The target is a DNA-binding HxlR family transcriptional regulator from Pseudonocardiaceae.

Target sequence: METCRKASEAVRFTGTPTAQVINLLSTRWGVLTLEAVLEGGARFNELQRRLAGISHKVLIDTLRSLQRDGFVRGPLTDPRLTEYLLTPVGCELIELIDEIRCWSEDRWGQLRRARDEFDRARA

Starting minibinder sequence: MKLTEKEFKKAFFKALAELDELSGGEYSSKSMKKALEFRKKHKNDYTGTPEELFKEVEKIWNQ

Backbone model:
Amino acid sequence: METCRKASEAVRFTGTPTAQVINLLSTRWGVLTLEAVLEGGARFNELQRRLAGISHKVLIDTLRSLQRDGFVRGPLTDPRLTEYLLTPVGCELIELIDEIRCWSEDRWGQLRRARDEFDRARA
Amino acid sequence: MKLTEKEFKKAFFKALAELDELSGGEYSSKSMKKALEFRKKHKNDYTGTPEELFKEVEKIWNQ
């Protein structure tokens, strides 16, 4: 339970669990890296090969973020590991991401039509 | 004994979390992948109790 001081503060989006998930979803490589780890046999070089076009630096930063946020286990969280692995929470997040993908794909025509109508009114 | 989709999802990921904790994080990507394949096979529901589900996932996890 948070203190009275925290109850009087404005909610900070940065650093919240929700912000962490939203940040992951908004990055080009975050979701793709998470899914690549699921495939198994995920040493760094294998992940880079699976993620065509990702730079070495971007993959390092992405894997660091995934480990820090608790979605991936790897050398930074457990020095015994030589491969990256999904945590149970990471696996659950992949299911949530798939649900979001299905939801958006099912509504693609509706969403595109709304965007086209908005843009037409501004032309 | 039939778990709905929501009950199955909750019980399944609880089982994974418990197995992860019991193993001290000692599992392979192969074991996790097999468990997720099992879940995809039964995505909509599961015939059995949460206890039976745990034992089935544990068996997959260790073999």

Every structure and effect reported here is a computed prediction rather than a measurement.

Round 1 makes the mutation F13R in the binder's first helix, where F13 packs against the target's C91, E92 and E95. In terms of predicted binding, F13R makes the binder inferior to the parent sequence, which is kept. The variant has no reliable placement on the target. Arginine could pair with the glutamates, but the site probably needs the ring's broad nonpolar face more.

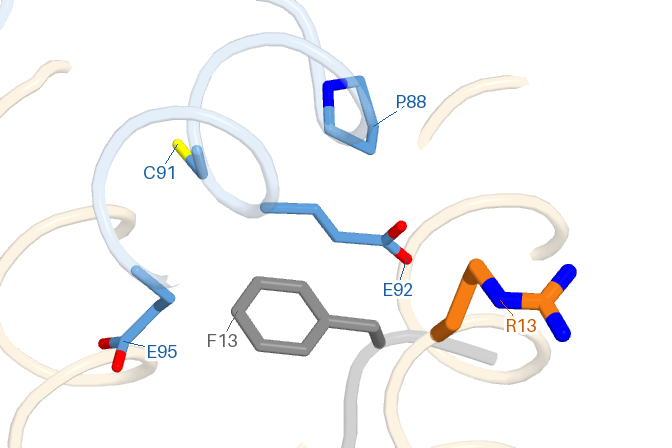
F13R is shown with target P88, C91, E92 and E95, with the old side chain gray, the new one orange and target residues blue. Only one of the repeated predictions is pictured each time, with dashes for its possible hydrogen bonds; the description keeps to bonds found in a majority of the models.

Round 2 tests L16D, one turn along the helix, where the binder's L16 rests on target P88. The model suggests that L16D leaves affinity lower than before, and it is dropped. No dependable bound arrangement emerges, plausibly because a carboxylate sheds water to sit against proline and gains no polar partner.

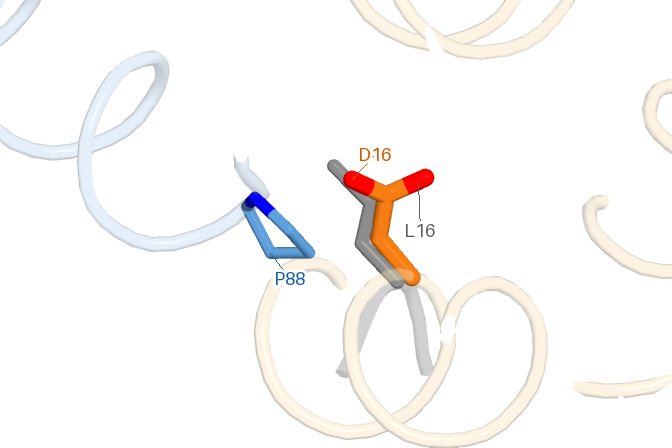
L16D is laid onto the parent's pose beside target P88.

Round 3 reverses a charge with D20R. The binder's D20 forms a salt bridge with target R73 and packs on P88. This mutation is expected to worsen binding, so D20 stays. The variant's position is uncertain, but replacing an attractive pair with two neighbouring arginines is a likely cause.

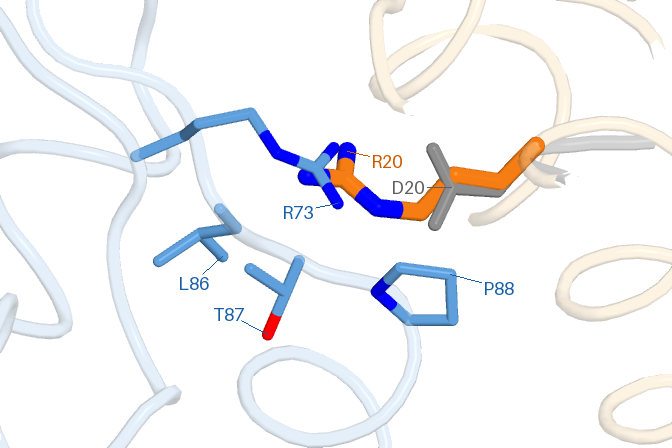
D20R is laid onto the parent's pose with target R73, L86, T87 and P88.

Round 4 combines K9Y/M32Q/K33Y. The binder's K9 pairs with target E99, while in the second helix M32 packs on C91 and K33 only grazes L38 and E39. The variant is predicted to bind less well than the parent sequence and is discarded. It finds no convincing pose. Losing a salt bridge or making a nonpolar contact polar could each hurt, but the effects cannot be separated.

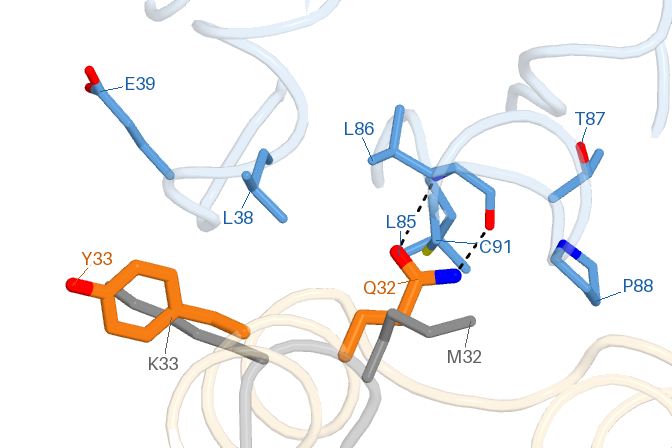
M32Q and K33Y are shown with target L38, E39, L85, L86, T87, P88 and C91.

Round 5 tries K9E/A17L/D20E. The binder's K9 and D20 bridge to target E99 and R73 respectively, and A17 just brushes P88. The model suggests lower affinity, and the parent sequence stands. Again the binding geometry is unresolved. K9E could repel E99, and the longer E20 might fit R73 poorly, though no single mutation can be blamed.

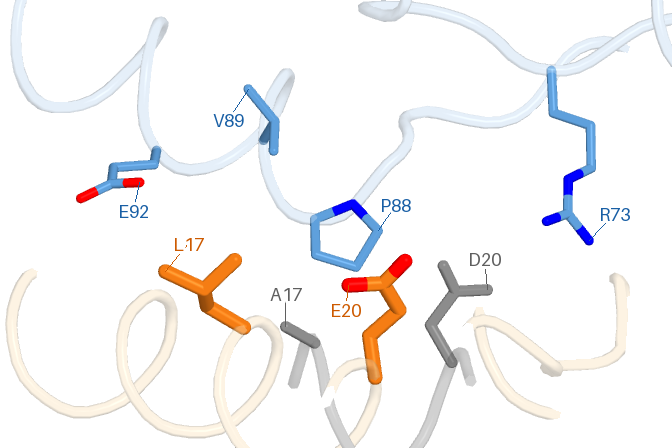
D20E and A17L are shown with target R73, P88, V89 and E92.

Round 6 brings A17L/L36Y/N44K. The binder's A17 lies at the edge of target P88, L36 packs on L38 and C91, and N44, in a loop, has no lasting target contact. The combination is predicted to improve binding and becomes the parent sequence.

L17 now packs on P88. Y36 keeps leucine's contacts, extends to I94 and E95, and hydrogen bonds to D98, while K44 stays off the interface. Elsewhere, binder L16 reaches C91, M32 reaches L86, and S29 hydrogen bonds to E83. Fuller packing probably helps, although the credit belongs to the set. Evidently A17L, also present in round 5, can be accommodated.

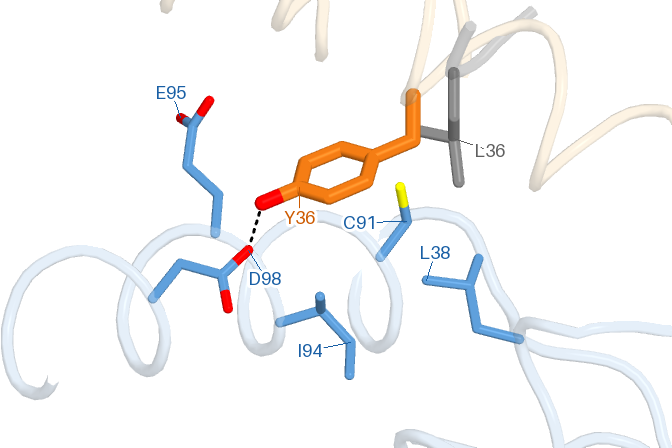
L36Y is shown with target L38, C91, I94, E95 and D98.

Round 7 introduces R39Y in the second helix, where the binder's R39 forms a salt bridge with target E95. In terms of predicted binding, R39Y makes the binder far superior to the parent sequence, and it is carried forward.

Y39 both packs on E95 and hydrogen bonds to it. The binder's Y36 switches its hydrogen bond from D98 to E95, and K40 and K43 gain salt bridges with D98 and E95 respectively. Tyrosine seems to suit glutamate's nonpolar stem as well as its charged tip, while nearby lysines take over the charge pairing. A salt bridge can therefore be worth trading away.

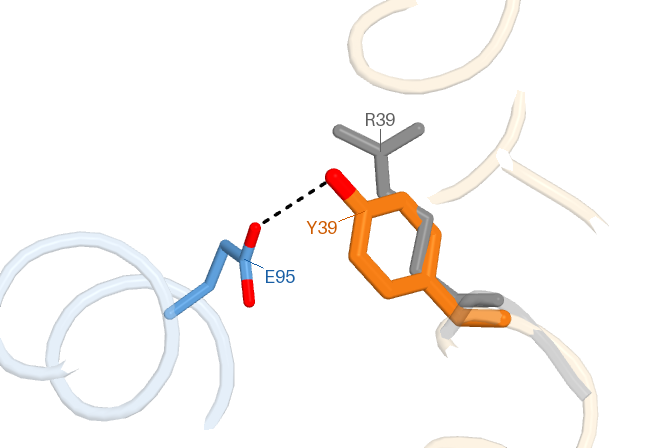
R39Y is shown with target E95.

Round 8 tests K40R, at a binder lysine that bridges to target E95 and D98. The model suggests that affinity stays about where it was, so K40 is retained. Arginine makes the same salt bridges, implying that either positive side chain serves.

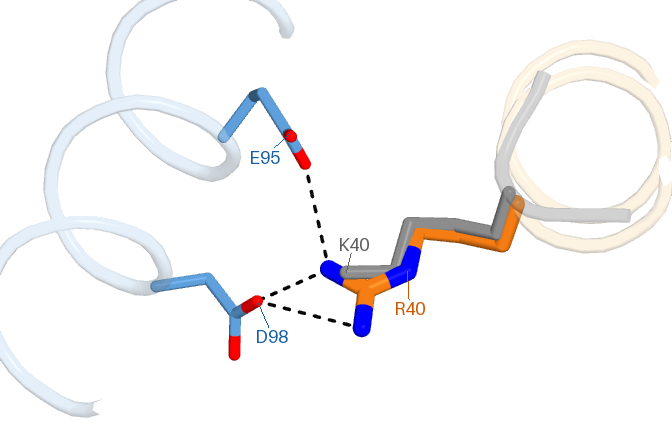
K40R is shown with target E95 and D98.

Round 9 makes Y36H. The binder's Y36 packs on target L38, C91, I94 and E95 and hydrogen bonds to E95. Histidine is expected to worsen binding sharply and is rejected.

H36 still touches L38, but otherwise turns to L85 and L86, hydrogen bonding to the L86 backbone. Binder Y27 gains packing on R73, yet L16 loses C91, and Y39 and K43 lose their polar links to E95. The smaller, more polar ring apparently cannot span tyrosine's site, and the interface shifts.

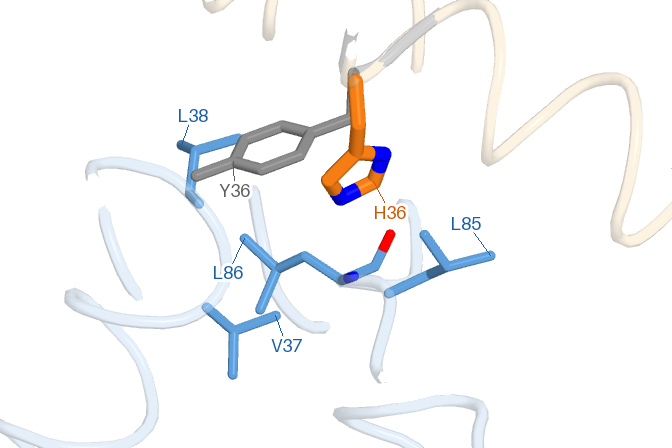
Y36H is shown with target V37, L38, L85 and L86, with the old binder laid onto the new pose.

Round 10 combines L16T/Y27V/Y36V. The binder's L16 packs on target P88 and C91, and Y36 spans L38, C91, I94 and E95. Y27, in the loop between the first two helices, packs on L85 and hydrogen bonds to R73 and the L86 backbone. The variant is predicted to bind far less well than the parent sequence and is set aside. It cannot be placed with confidence. All three side chains shrink and both tyrosine hydroxyls disappear, so the damage may well be shared.

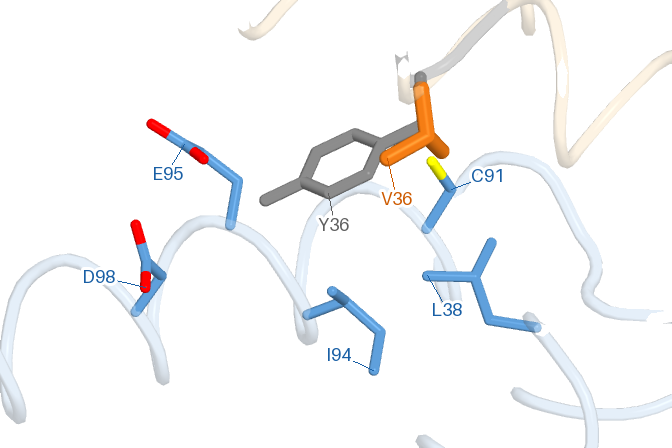
Y36V is laid onto the parent's pose with target L38, C91, I94, E95 and D98.

Round 11 tries L16I, again at the binder leucine covering target P88 and C91. The model suggests essentially unchanged affinity, and L16 stays. Isoleucine keeps both contacts. Taken with L16D, this suggests that nonpolar bulk matters more here than exact branching.

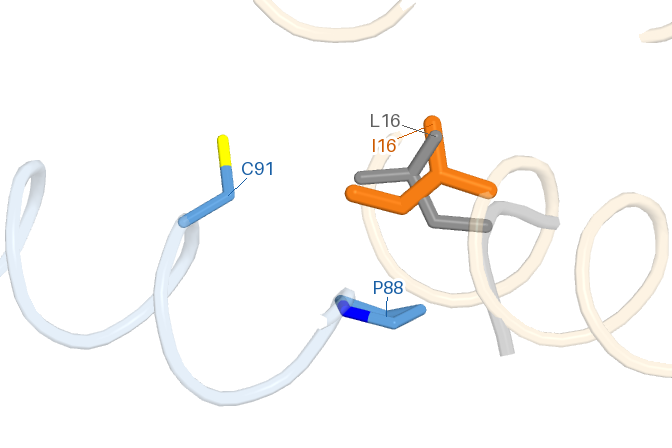
L16I is shown with target P88 and C91.

Round 12 adds a hydroxyl with F13Y, on the binder ring that lies against target C91, E92 and E95. The mutation is predicted to worsen binding and is not kept. Y13 holds C91 and E92 but loses E95, and gains no hydrogen bond. As with arginine, added polarity seems unwelcome here, and the hydroxyl may displace the ring.

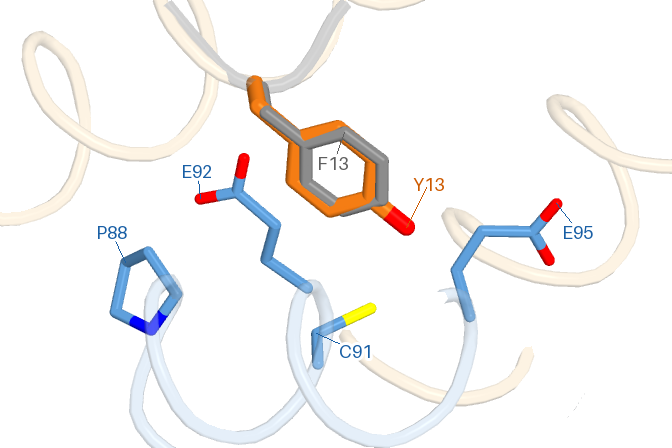
F13Y is shown with target P88, C91, E92 and E95.

Round 13 changes three binder loop residues with G24K/E26R/T47K. None contacts the target consistently in the parent sequence, although E26 paired with target R80 in the starting design. In terms of predicted binding, the variant is superior to the parent sequence and replaces it.

K24 and K47 make no steady contact, and R26 sits near the like charge of R80, so the contacts do not explain the gain. Added positive charge might complement the site's many acidic residues from a distance, but that is conjecture.

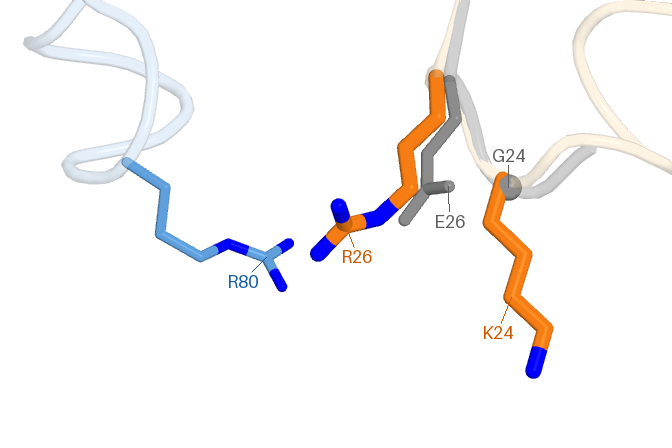
E26R and G24K are shown with target R80.

Round 14 tests L17F/Y36M/K43R. The binder's L17 packs on target P88, Y36 covers L38, C91, I94 and E95, and K43 bridges to E95. The model suggests lower affinity than before, and the set is dropped.

F17 adds contacts with V89 and E92, and R43 keeps the salt bridge, but M36 reaches only L38 and C91. The binder also loses the contacts of L16 with C91, M32 with L86 and K40 with D98. Removing Y36 is a plausible cause, in line with round 9, though the bulkier F17 could contribute.

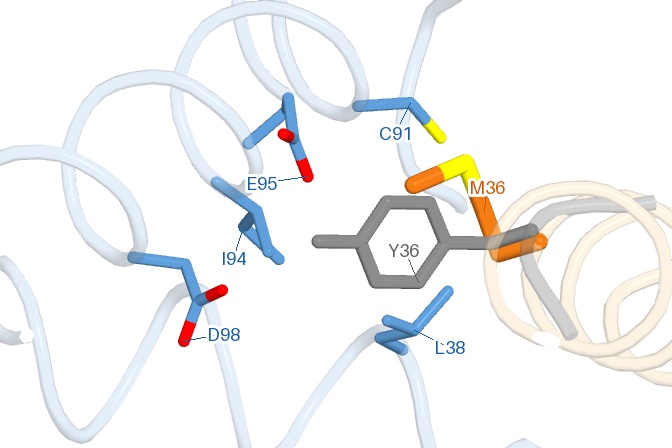
Y36M is shown with target L38, C91, I94, E95 and D98.

Round 15 makes S29F near the start of the second helix, where the binder's S29 packs on target G40 and hydrogen bonds to the G41 backbone. This mutation is expected to worsen binding, so serine remains. F29 lies across G40, G41 and A42 without the hydrogen bond. Wider contact with this loop apparently does not repay the lost polar interaction.

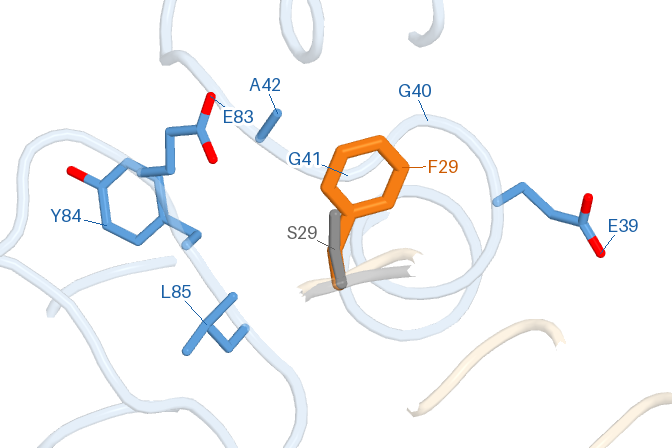
S29F is shown with target E39, G40, G41, A42, E83, Y84 and L85.

Round 16 combines D20V/R26N/K43L. The binder's D20 pairs with target R73 and packs on P88, R26 lies near R80, and K43 pairs with E95. The result is predicted to be a far weaker binder than the parent sequence, which is kept.

V20 retains only P88, N26 has no stable contact, and L43 hardly reaches E95. Binder Y27 also loses its hydrogen bond to R73, which instead bonds to the backbone of binder G25. Removing salt bridges at both ends of the interface likely matters, though their shares are unknown.

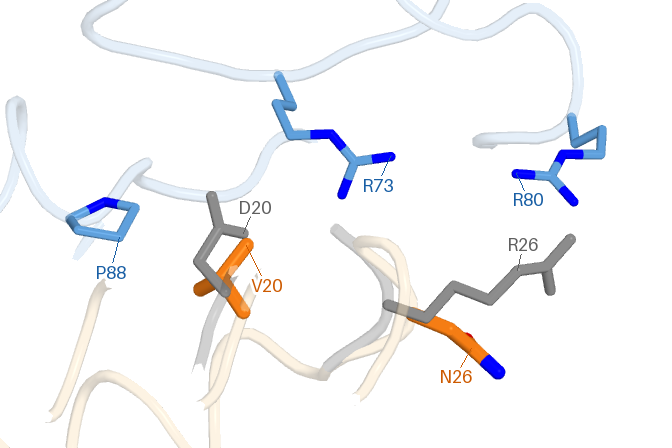
D20V and R26N are shown with target R73, R80 and P88.

Round 17 tries F13K/R26S/K40N. The binder's F13 packs on target C91, E92 and E95, R26 neighbours R80, and K40 bridges to E95 and D98. The model suggests much lower affinity, and these mutations are discarded. No trustworthy pose is found. F13K echoes F13R, and asparagine cannot form K40's salt bridges, but neither effect is isolated.

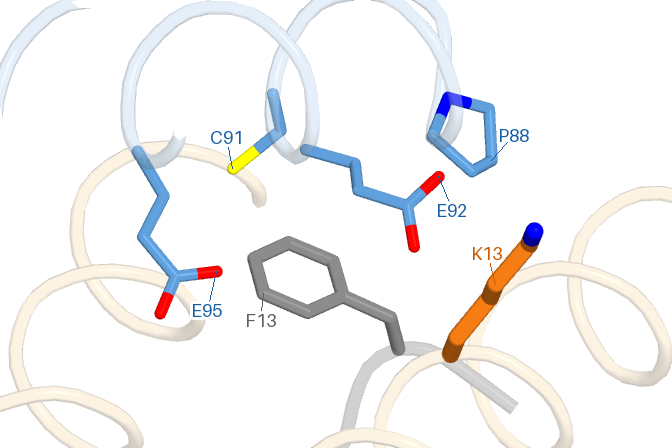
F13K is shown with target P88, C91, E92 and E95.

The best design overall comes from round 13 and carries A17L/G24K/E26R/L36Y/R39Y/N44K/T47K. It is predicted to bind far better than the starting design, with a confidently modelled interface.

Final sequence: MKLTEKEFKKAFFKALLELDELSKGRYSSKSMKKAYEFYKKHKKDYKGTPEELFKEVEKIWNQ

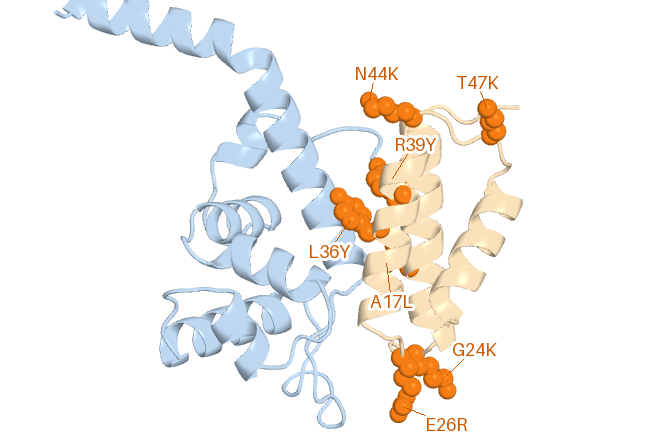
The final complex has the target in pale blue and the binder in pale orange, with side chains that differ from the start as orange spheres.

Against this target, the predictions favor nonpolar packing around target P88 and C91, supplied by binder F13, L16, L17 and M32. Position 13 does best with phenylalanine among the residues tried, while position 16 accepts leucine or isoleucine. They also favor tyrosines at binder positions 36 and 39, which both pack on target E95 and hydrogen bond to it, with Y36 extending across L38, C91 and I94.

Around this core, the modelled interface uses matched charges. Binder K9 faces target E99, K33 faces E39, K43 faces E95, and lysine or arginine at 40 faces E95 and D98, although only position 40 was varied alone. On the target's loops, binder D20 and Y27 hold R73, and the small, polar S29 bonds to the G41 backbone. Extra positive charge in the binder's loops is favored as a group, for unclear reasons.

The predictions argue against charge at binder positions 13 and 16, a hydroxyl on the ring at 13, a smaller side chain at 36, a bulky nonpolar ring at 29, and giving up the aspartate that faces target R73.